The target is sulfiredoxin: MGLRAGGALGRAGADRGAREGPGPGGGAQGGSIHSGCIAAVHNVPMSVLIRPLPSVLDPAKVQSLVDTIRENPDSVPPIDVLWIKGAQGGDYFYSFGGCHRYAAYQQLQRETIPAKLVQSTISDLRVYLGSSTPDLQ

The starting binder is a 67-residue minibinder: LPFETMEEIIEYFEELLERDGYEEAKKQLQIFMDNVEADYPQFNSADRVRLGIIIYGLLMKFKRANQ

This is the structural model for those sequences.
């Protein structure tokens, strides 16, 4: 599969397409992409993470990450975390991937895990979940 | 996986849910989400989160339909 091939070469971060489609307001989404933008990393409490998908773990990968976190934690990429503001201002943190990193931090009994936060709202969540949207206060 | 767009990925998992059922699809979706950074480096954090939301929604809809 060659066309997502840029993945193996790690051209990552060049011109990432997080943007909404070009639709009526397309220019605003793709506008001033600053060279050298760095996503902020936050330490998120493990206890607040909501992980709806089951973990499928390779014990060897978990142990390798445990060793790496102890020796060179900066080399372990932050996980992606969705941060939702509830209807009454509560904060909810969802994680859908990164099960080996999560398991490694859990095994090490760490209180926090490095994460890139993507903030959104109940209204945005409802676009995708419809009637399945959880009641988040 | 050979898919280039989120839409193709979503269609594949919709078919997987129908073919293999909820429990197997959950496992495959987690495996996919764990590899998405390596397999789709063109997706940034927002793309991966959005994909996760959509997939979670598919699973919830299927679970409700089978309760």
């Amino acid at each position: 599969m060659g066309l997502r091939a840029g993945g193996a070469l790690g051209r990552a971060g060049a011109d990432r397409g997080a943007r909404e489609g070009p639709g009526p307001g397309g220019g605003a989404q793709g506008g001033s992409i600053h060279s050298g933008c760095i996503a902020a990393v936050h330490n998120v409490p493990m206890s607040v993470l909501i992980r709806p998908l089951p973990s499928v773990l390779d014990p060897a990968k978990v142990q390798s990450l445990v060793d790496t976190i102890r020796e060179n934690p900066d080399s372990v990429p932050p996980i992606d975390v969705l941060w939702i503001k509830g209807a009454q201002g509560g904060d909810y943190f969802y994680s859908f991937g990164g099960c080996h990193r999560y398991a490694a931090y859990q095994q090490l009994q760490r209180e926090t895990i490095p994460a890139k936060l993507v903030q959104s709202t109940i209204s945005d969540l409802r676009v995708y979940l419809g009637s399945s949207t959880p009641d988040l206060q | 996986l050979p898919f280039e767009t989120m839409e193709e990925i979503i269609e594949y998992f919709e078919e997987l849910l129908e073919r293999d059922g909820y429990e197997e699809a959950k496992k495959q979706l987690q495996i996919f989400m764990d590899n998405v950074e390596a397999d789709y480096p063109q997706f940034n954090s927002a793309d991966r989160v959005r994909l996760g939301i959509i997939i979670y929604g598919l699973l919830m809809k299927f679970k409700r339909a089978n309760q």

The binder meets the target with its second and third helices. Helix 2 lies along the target loop from Pro52 to Val56 and reaches the stretch from Gly98 to Arg101, where a target helix begins. Helix 3 covers a hydrophobic patch formed by the target's Leu82, Phe96, Val118, Leu125, Tyr128 and Leu129, bordered by Asp80 and Lys116 at one end and Ser131 and Ser132 at the other. All structures and effects on binding described here are computed, and none has been tested experimentally.

Each design is compared with the parent sequence, meaning the best one up to that point. When D39M/Y56R is introduced into the starting binder, predicted binding declines sharply. In the parent, binder Tyr56 on helix 3 rests against the target's Pro52 and Phe96, while Asp39 on helix 2 has no consistent partner. The variant cannot be placed reliably on the target, so its contacts are unknown. Putting a charge where an aromatic ring covered nonpolar surface is a plausible cause, though the two changes are not separated. Neither is kept.

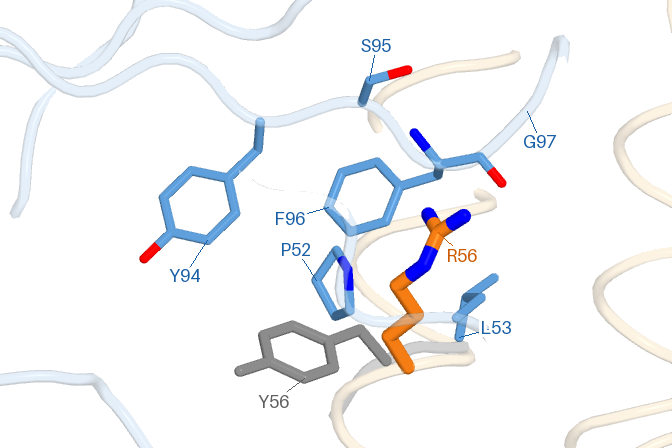
Y56R overlaid on the parent's pose near target Pro52 and Phe96, with the old side chain in gray, the new one in orange and target residues in blue. In every panel, a dashed line is a polar contact in that particular model; a bond that most other predictions lack is treated as absent in the text.

The I53V variant's modeled affinity is higher than that of the parent sequence. Binder Ile53, in the middle of helix 3, touches the target's Leu82, Phe96, Leu125, Tyr128 and Leu129. Valine, one carbon smaller, retains Phe96, Leu125 and Tyr128, and helix 2 gives up some contact as well. A shorter side chain may let the helix sit more comfortably over the patch, but the contacts alone do not explain the gain. I53V is carried forward.

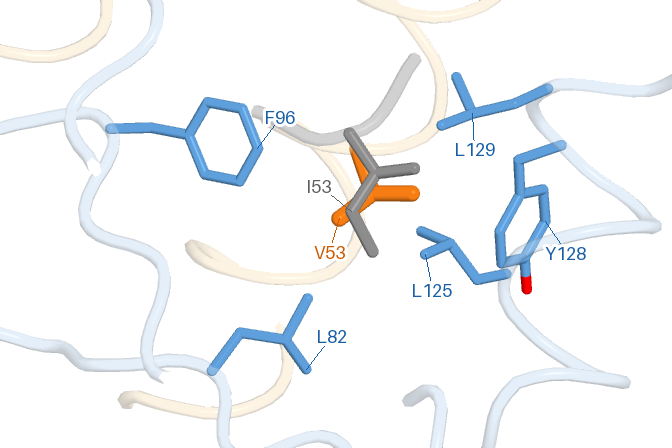
I53V among target Leu82, Phe96, Leu125, Tyr128 and Leu129.

Per the model, binding moves upward after K26L/E37D. Both changes are on helix 2. Leucine at 26 lies against target Pro54, as lysine did. Aspartate at 37 preserves the salt bridge to target Arg101 but, unlike the longer glutamate, stays clear of the negative charge of target Asp80. Nearby, binder Asp34 gains contact with the target's Gly98 and His100, including a hydrogen bond to the His100 backbone. Relief of charge repulsion is a reasonable explanation, although Leu26 may contribute. Both changes join the parent sequence.

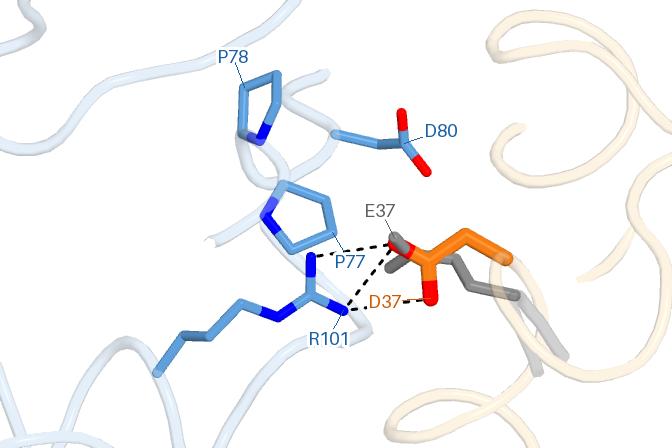
E37D beside target Asp80 and Arg101.

Here is what D34H/R48E does to this binder: it greatly lowers predicted affinity. Binder Asp34 hydrogen-bonds to the backbone of target Cys99 and His100, at the start of a helix, where exposed amide groups typically welcome a negative charge. Binder Arg48, on helix 3, forms a salt bridge with target Asp80. The variant has no dependable modeled placement. Histidine removes the carboxylate at 34 and glutamate would set a like charge against Asp80, so either could be responsible. The parent sequence stands.

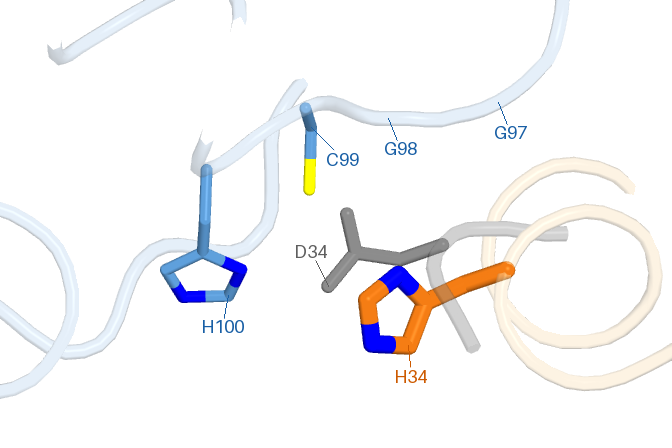
D34H next to target Gly97, Gly98, Cys99 and His100.

When V53F is introduced into the parent sequence, computed binding declines. Valine touches the target's Phe96, Leu125 and Leu129, and phenylalanine extends that reach to Leu82, Ile84, Tyr94 and Pro134. However, the binder moves, and its Asp34 loses contact with target Gly98 and the hydrogen bond to the His100 backbone. The ring seems to make room for itself at the expense of the polar contacts on the other helix. Valine stays.

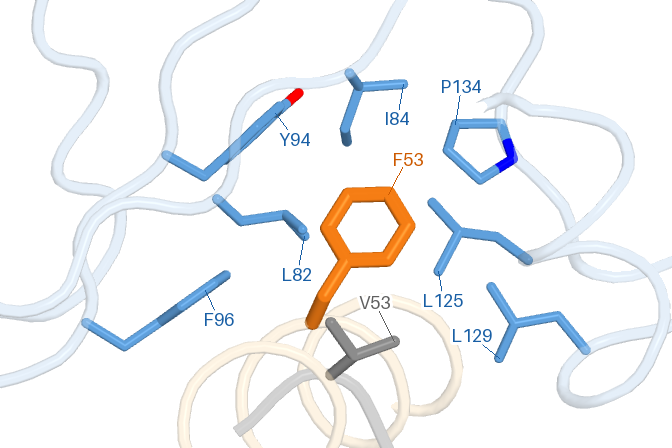
V53F with target Leu82, Ile84, Tyr94, Phe96, Leu125, Leu129 and Pro134.

The Y56F variant's predicted affinity is about the same as the parent's. Either ring lies against the target's Pro52, Leu53 and Phe96, which suggests that the tyrosine hydroxyl adds little. A new hydrogen bond from binder Gln30 to the backbone of target Val56 brings no evident benefit, and the change is not adopted.

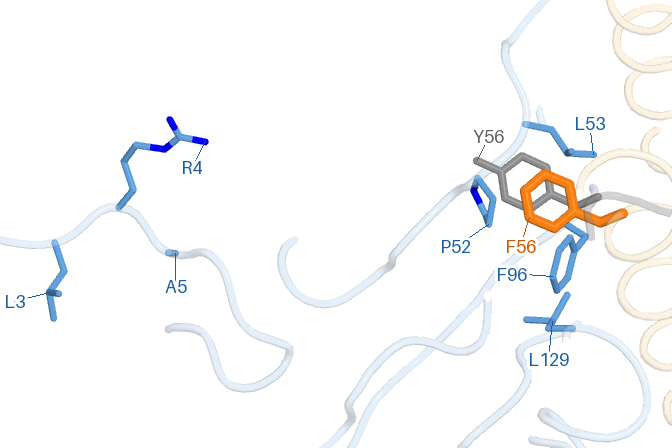
Y56F against target Pro52, Leu53 and Phe96.

In the model, binding after M33V/R50F moves downward. On helix 2, valine at 33 keeps methionine's contact with target Phe96 and adds Gly97. On helix 3, phenylalanine at 50 keeps arginine's contact with target Tyr128 and adds Leu82 and Ser120. The binder settles differently, however, and its Asp34 again lets go of target Gly98 and the His100 backbone, while its Gln30 leaves target Leu53. These losses may outweigh the added packing, but they cannot be assigned to one change. Both are dropped.

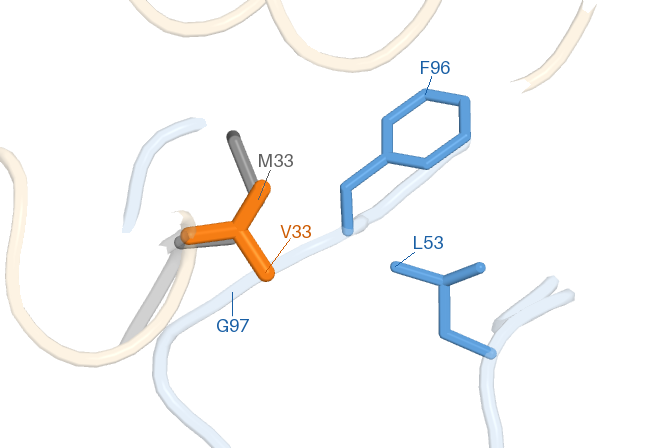
M33V near target Leu53, Phe96 and Gly97.

The pair L26E/Q30T raises the binder's predicted affinity. Glutamate at 26 still touches target Pro54. In the parent, binder Gln30 leans on the target's Leu53 and Val56, whereas threonine hydrogen-bonds to the backbone of Pro54 and fits against Ser55, Val56 and Cys99. Binder Ile31 also picks up target Val56, and binder Tyr56 reaches target Leu129. Threonine offers a hydroxyl and a methyl close to its own helix, which plausibly suits a nearby loop presenting both backbone and nonpolar surface. Its share of the gain is not isolated, and both changes are carried forward.

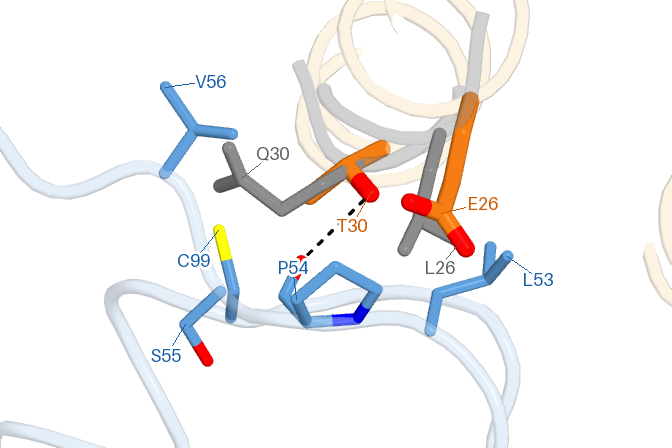
Q30T and L26E along target Leu53, Pro54, Ser55, Val56 and Cys99.

With R50L/V53Y in the parent sequence, modeled binding declines. Leucine at 50 sits against target Tyr128, which arginine only grazed. Tyrosine at 53 keeps valine's contact with target Phe96, leaves Tyr128 and spreads over Leu82, Leu125, Leu129 and Pro134. The binder is displaced, separating its Thr30 from target Cys99, its Tyr56 from target Leu129 and its Met60 from target Ser132. The resemblance to V53F points to excess bulk at 53, though a cost from Leu50 cannot be excluded. The design is set aside.

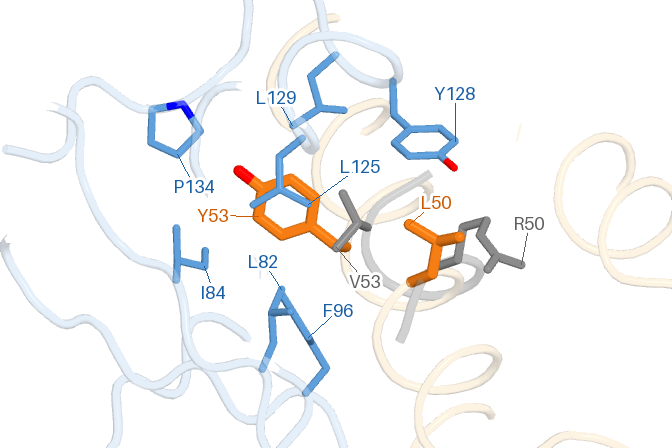
V53Y and R50L over the target patch that includes Leu82, Phe96, Leu125, Tyr128 and Leu129.

The K27Y/R64K variant's computed affinity appears level with the parent's. Tyrosine at 27, on helix 2, touches target Val56 just as lysine does. Near the end of helix 3, lysine at 64 keeps arginine's hydrogen bond to target Ser131 but not the one to Ser132. The binder also repositions, losing the contact of its Thr30 with target Cys99 and the bond from its Asn35 to target Lys61. The contacts do not show why these losses are tolerated. The parent is unchanged.

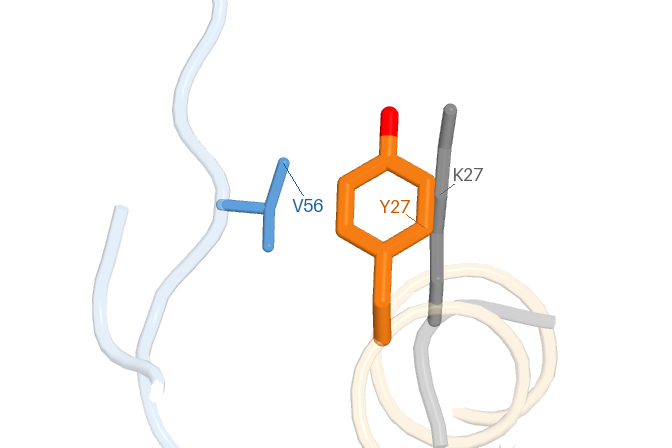
K27Y beside target Val56.

Per the model, V53A moves binding neither up nor down. Alanine touches the same target residues as valine, Phe96 and Tyr128, while binder Val49 gains contact with target Asp80 and binder Arg50 with Tyr128. Position 53 apparently tolerates lost volume better than added volume, perhaps because neighboring residues close in. Valine is retained.

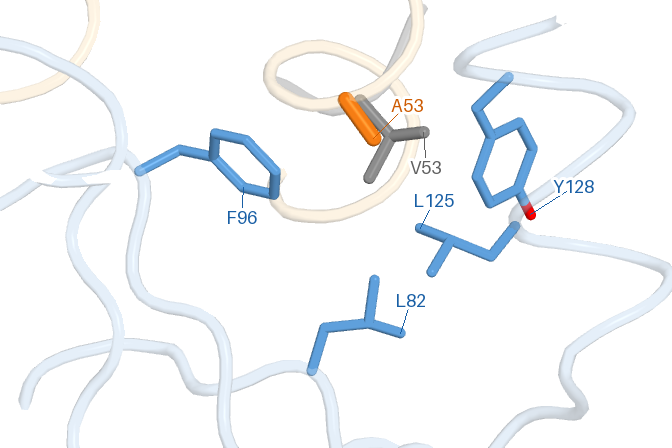
V53A facing target Leu82, Phe96, Leu125 and Tyr128.

D34H/R64S lowers this binder's expected affinity by a large margin. In the parent, binder Asp34 forms a salt bridge with target Lys61 and hydrogen bonds with Cys99, His100 and Arg101. Histidine merely touches Cys99. Serine at 64 no longer holds target Ser131 or Ser132, and as the binder moves, its Thr30 loses the bond to the backbone of target Pro54. Both designs containing D34H fall steeply, which implicates the missing carboxylate, although each carries a second change. Neither change is kept.

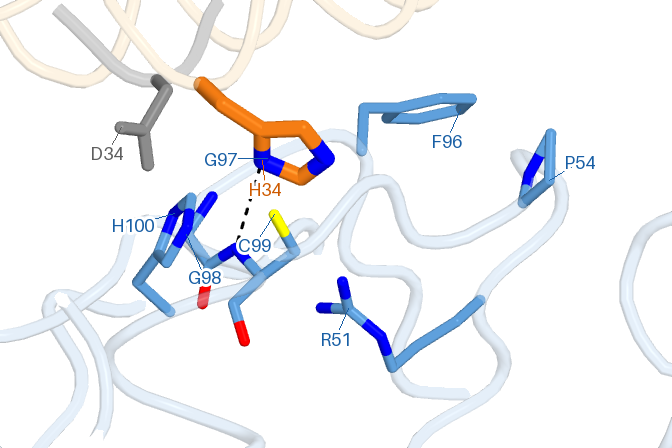
D34H with target Pro54 and the segment from Phe96 to His100.

When T30S/Y56W is introduced, predicted binding holds steady. Serine preserves the hydrogen bond to the backbone of target Pro54 but, lacking threonine's methyl, gives up Ser55, Val56 and Cys99. Tryptophan at 56 stays on the target's Pro52, Phe96 and Leu129 and exchanges Leu53 for Tyr94, while binder Met60 also reaches Leu129. The changes may each be neutral or may offset one another. The parent keeps Thr30 and Tyr56.

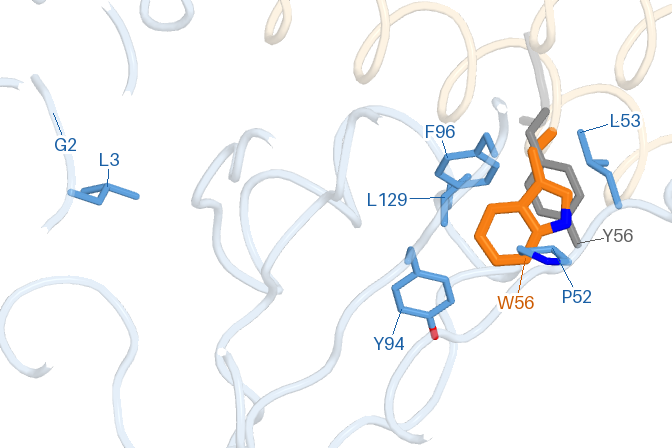
Y56W among target Pro52, Leu53, Tyr94, Phe96 and Leu129.

On the current parent sequence, the Y56F variant's modeled affinity is essentially the same. Phenylalanine keeps the target's Pro52, Leu53 and Phe96 and loses tyrosine's contact with Leu129, while binder Arg50 settles against target Tyr128. As before, the ring seems to matter more than its hydroxyl. The change is not carried forward.

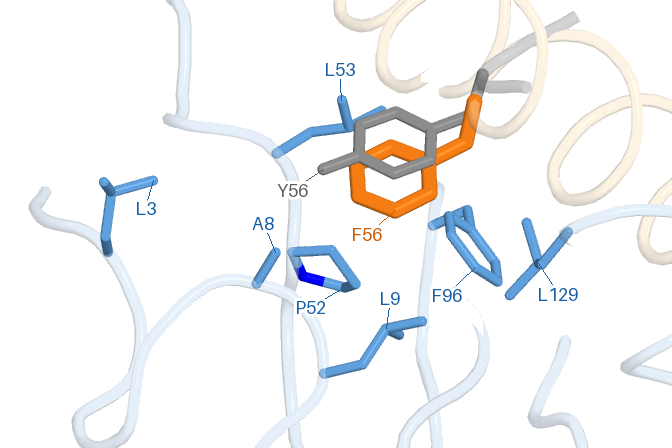
Y56F near target Pro52, Leu53, Phe96 and Leu129.

According to the model, binding after R48K/V49I stays about where it was. Lysine at 48 maintains the salt bridge to target Asp80 and avoids arginine's close approach to the positive Lys116. Next to it on helix 3, isoleucine retains valine's contacts with target Leu82 and Val118 and adds Asp80 and Val81. Against this, binder Asp37 comes near the like charge of target Asp80, and the backbone of binder Asp34 loses its bond to target Arg101. Gains and losses may cancel, and the parent stands.

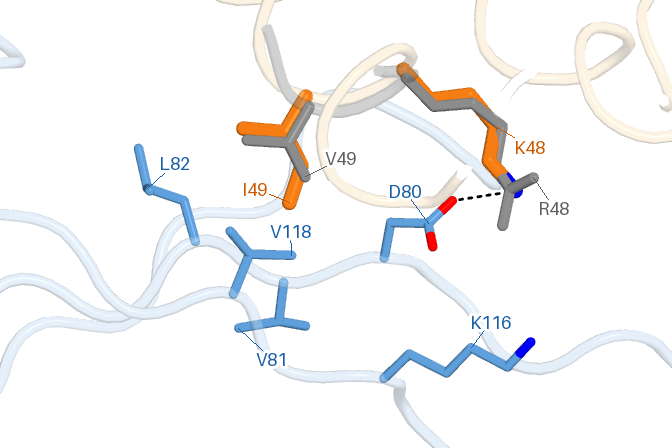
V49I and R48K with target Asp80, Val81, Leu82, Lys116 and Val118.

The effect of D34E/I54V is to lower predicted affinity. Glutamate at 34 still hydrogen-bonds to the target backbone, from Gly98 to His100, but the salt bridge to Lys61 and the bond to Arg101 disappear. The binder shifts, drawing its Thr30 away from target Ser55 and Cys99 and its Ile31 away from target Val56. Valine at 54, on helix 3, touches target Tyr128 as isoleucine did. With the losses concentrated on helix 2, glutamate's extra length is the likelier cause, though it is not tested alone. Both changes are discarded.

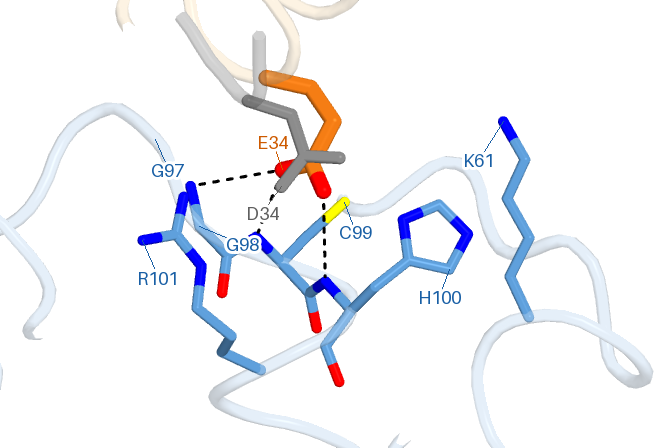
D34E with target Lys61 and the segment from Gly97 to Arg101.

When I31M/N35S is made in helix 2, computed binding holds steady. Methionine takes over isoleucine's contact with target Val56, while serine loses asparagine's hydrogen bond to target Lys61. The binder adjusts so that its Val53, in place of its Tyr56, meets target Leu129. The bond from Asn35 appears dispensable in this setting. The parent sequence remains as it is.

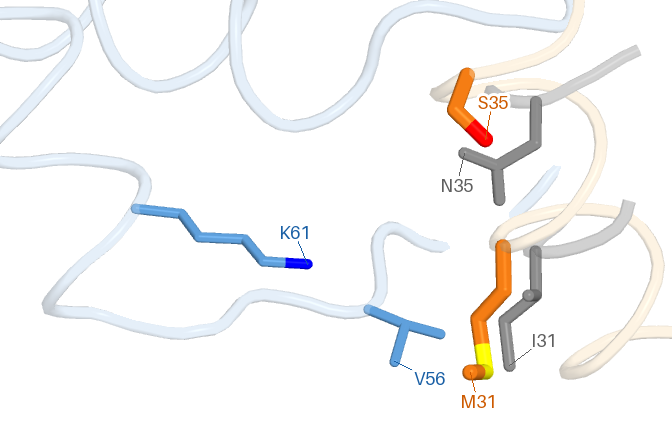
I31M and N35S beside target Val56 and Lys61.

The G52F variant's predicted affinity seems no different from the parent's. Binder Gly52, on helix 3, only brushes target Phe96, whereas phenylalanine lies against the target's Pro52, Leu53 and Phe96. The binder reorients and forms a backbone hydrogen bond between its Met33 and target Gly98, but loses some contact with the target's Lys61, Asp80 and Lys116. The ring apparently trades one set of contacts for another, and it is not adopted.

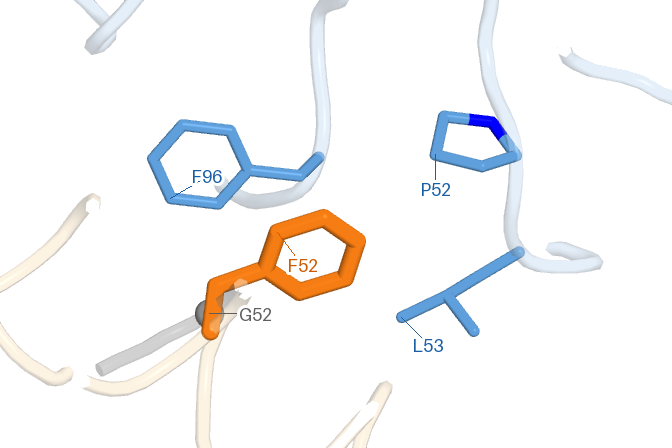
G52F against target Pro52, Leu53 and Phe96.

The best design overall carries K26E/Q30T/E37D/I53V relative to the start. It is predicted to bind far better than the starting binder, and its interface is modeled with confidence.

Its sequence is: LPFETMEEIIEYFEELLERDGYEEAEKQLTIFMDNVDADYPQFNSADRVRLGVIIYGLLMKFKRANQ

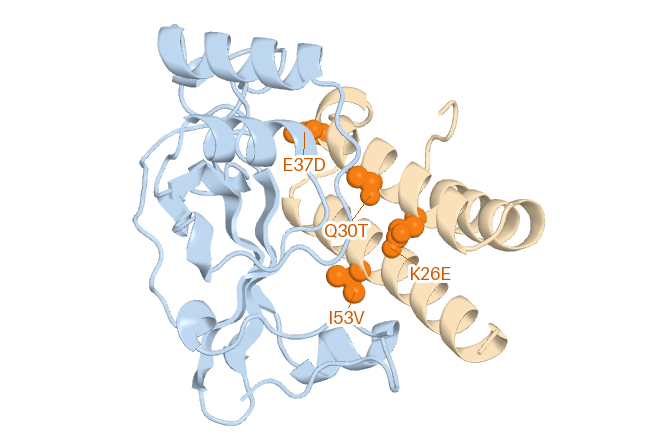
The whole final complex, with the target in pale blue, the binder in pale orange and the side chains changed by K26E/Q30T/E37D/I53V as orange spheres.

The predictions favor a binder that holds a polar site with helix 2 while laying helix 3 over the hydrophobic patch without crowding it. On helix 2, the central residue appears to be Asp34, whose charge and length suit the backbone of target Cys99 and His100 and the nearby Lys61. The favored designs also have a small hydroxyl-bearing residue at 30 to bond with the backbone of target Pro54, and aspartate at 37 to pair with target Arg101, although both arrived alongside changes at 26.

On helix 3, the predictions favor valine or alanine at 53, facing target Phe96 and Tyr128, and an aromatic ring at 56 against target Pro52 and Phe96. The better designs keep arginine or lysine at 48 for target Asp80, and a branched hydrophobic residue at 49 for target Leu82 and Val118. Binder positions 27, 31, 35 and 52 accept the substitutions tried, as does 64 with lysine.

The models argue against an aromatic residue at 53 and against replacing Asp34, even with glutamate. On the less direct evidence of single paired designs, they also disfavor arginine at 56 and an acid at 48, as well as the M33V/R50F combination. Added hydrophobic contact is not expected to help when it pulls helix 2 away from the target around Gly98, Cys99 and His100.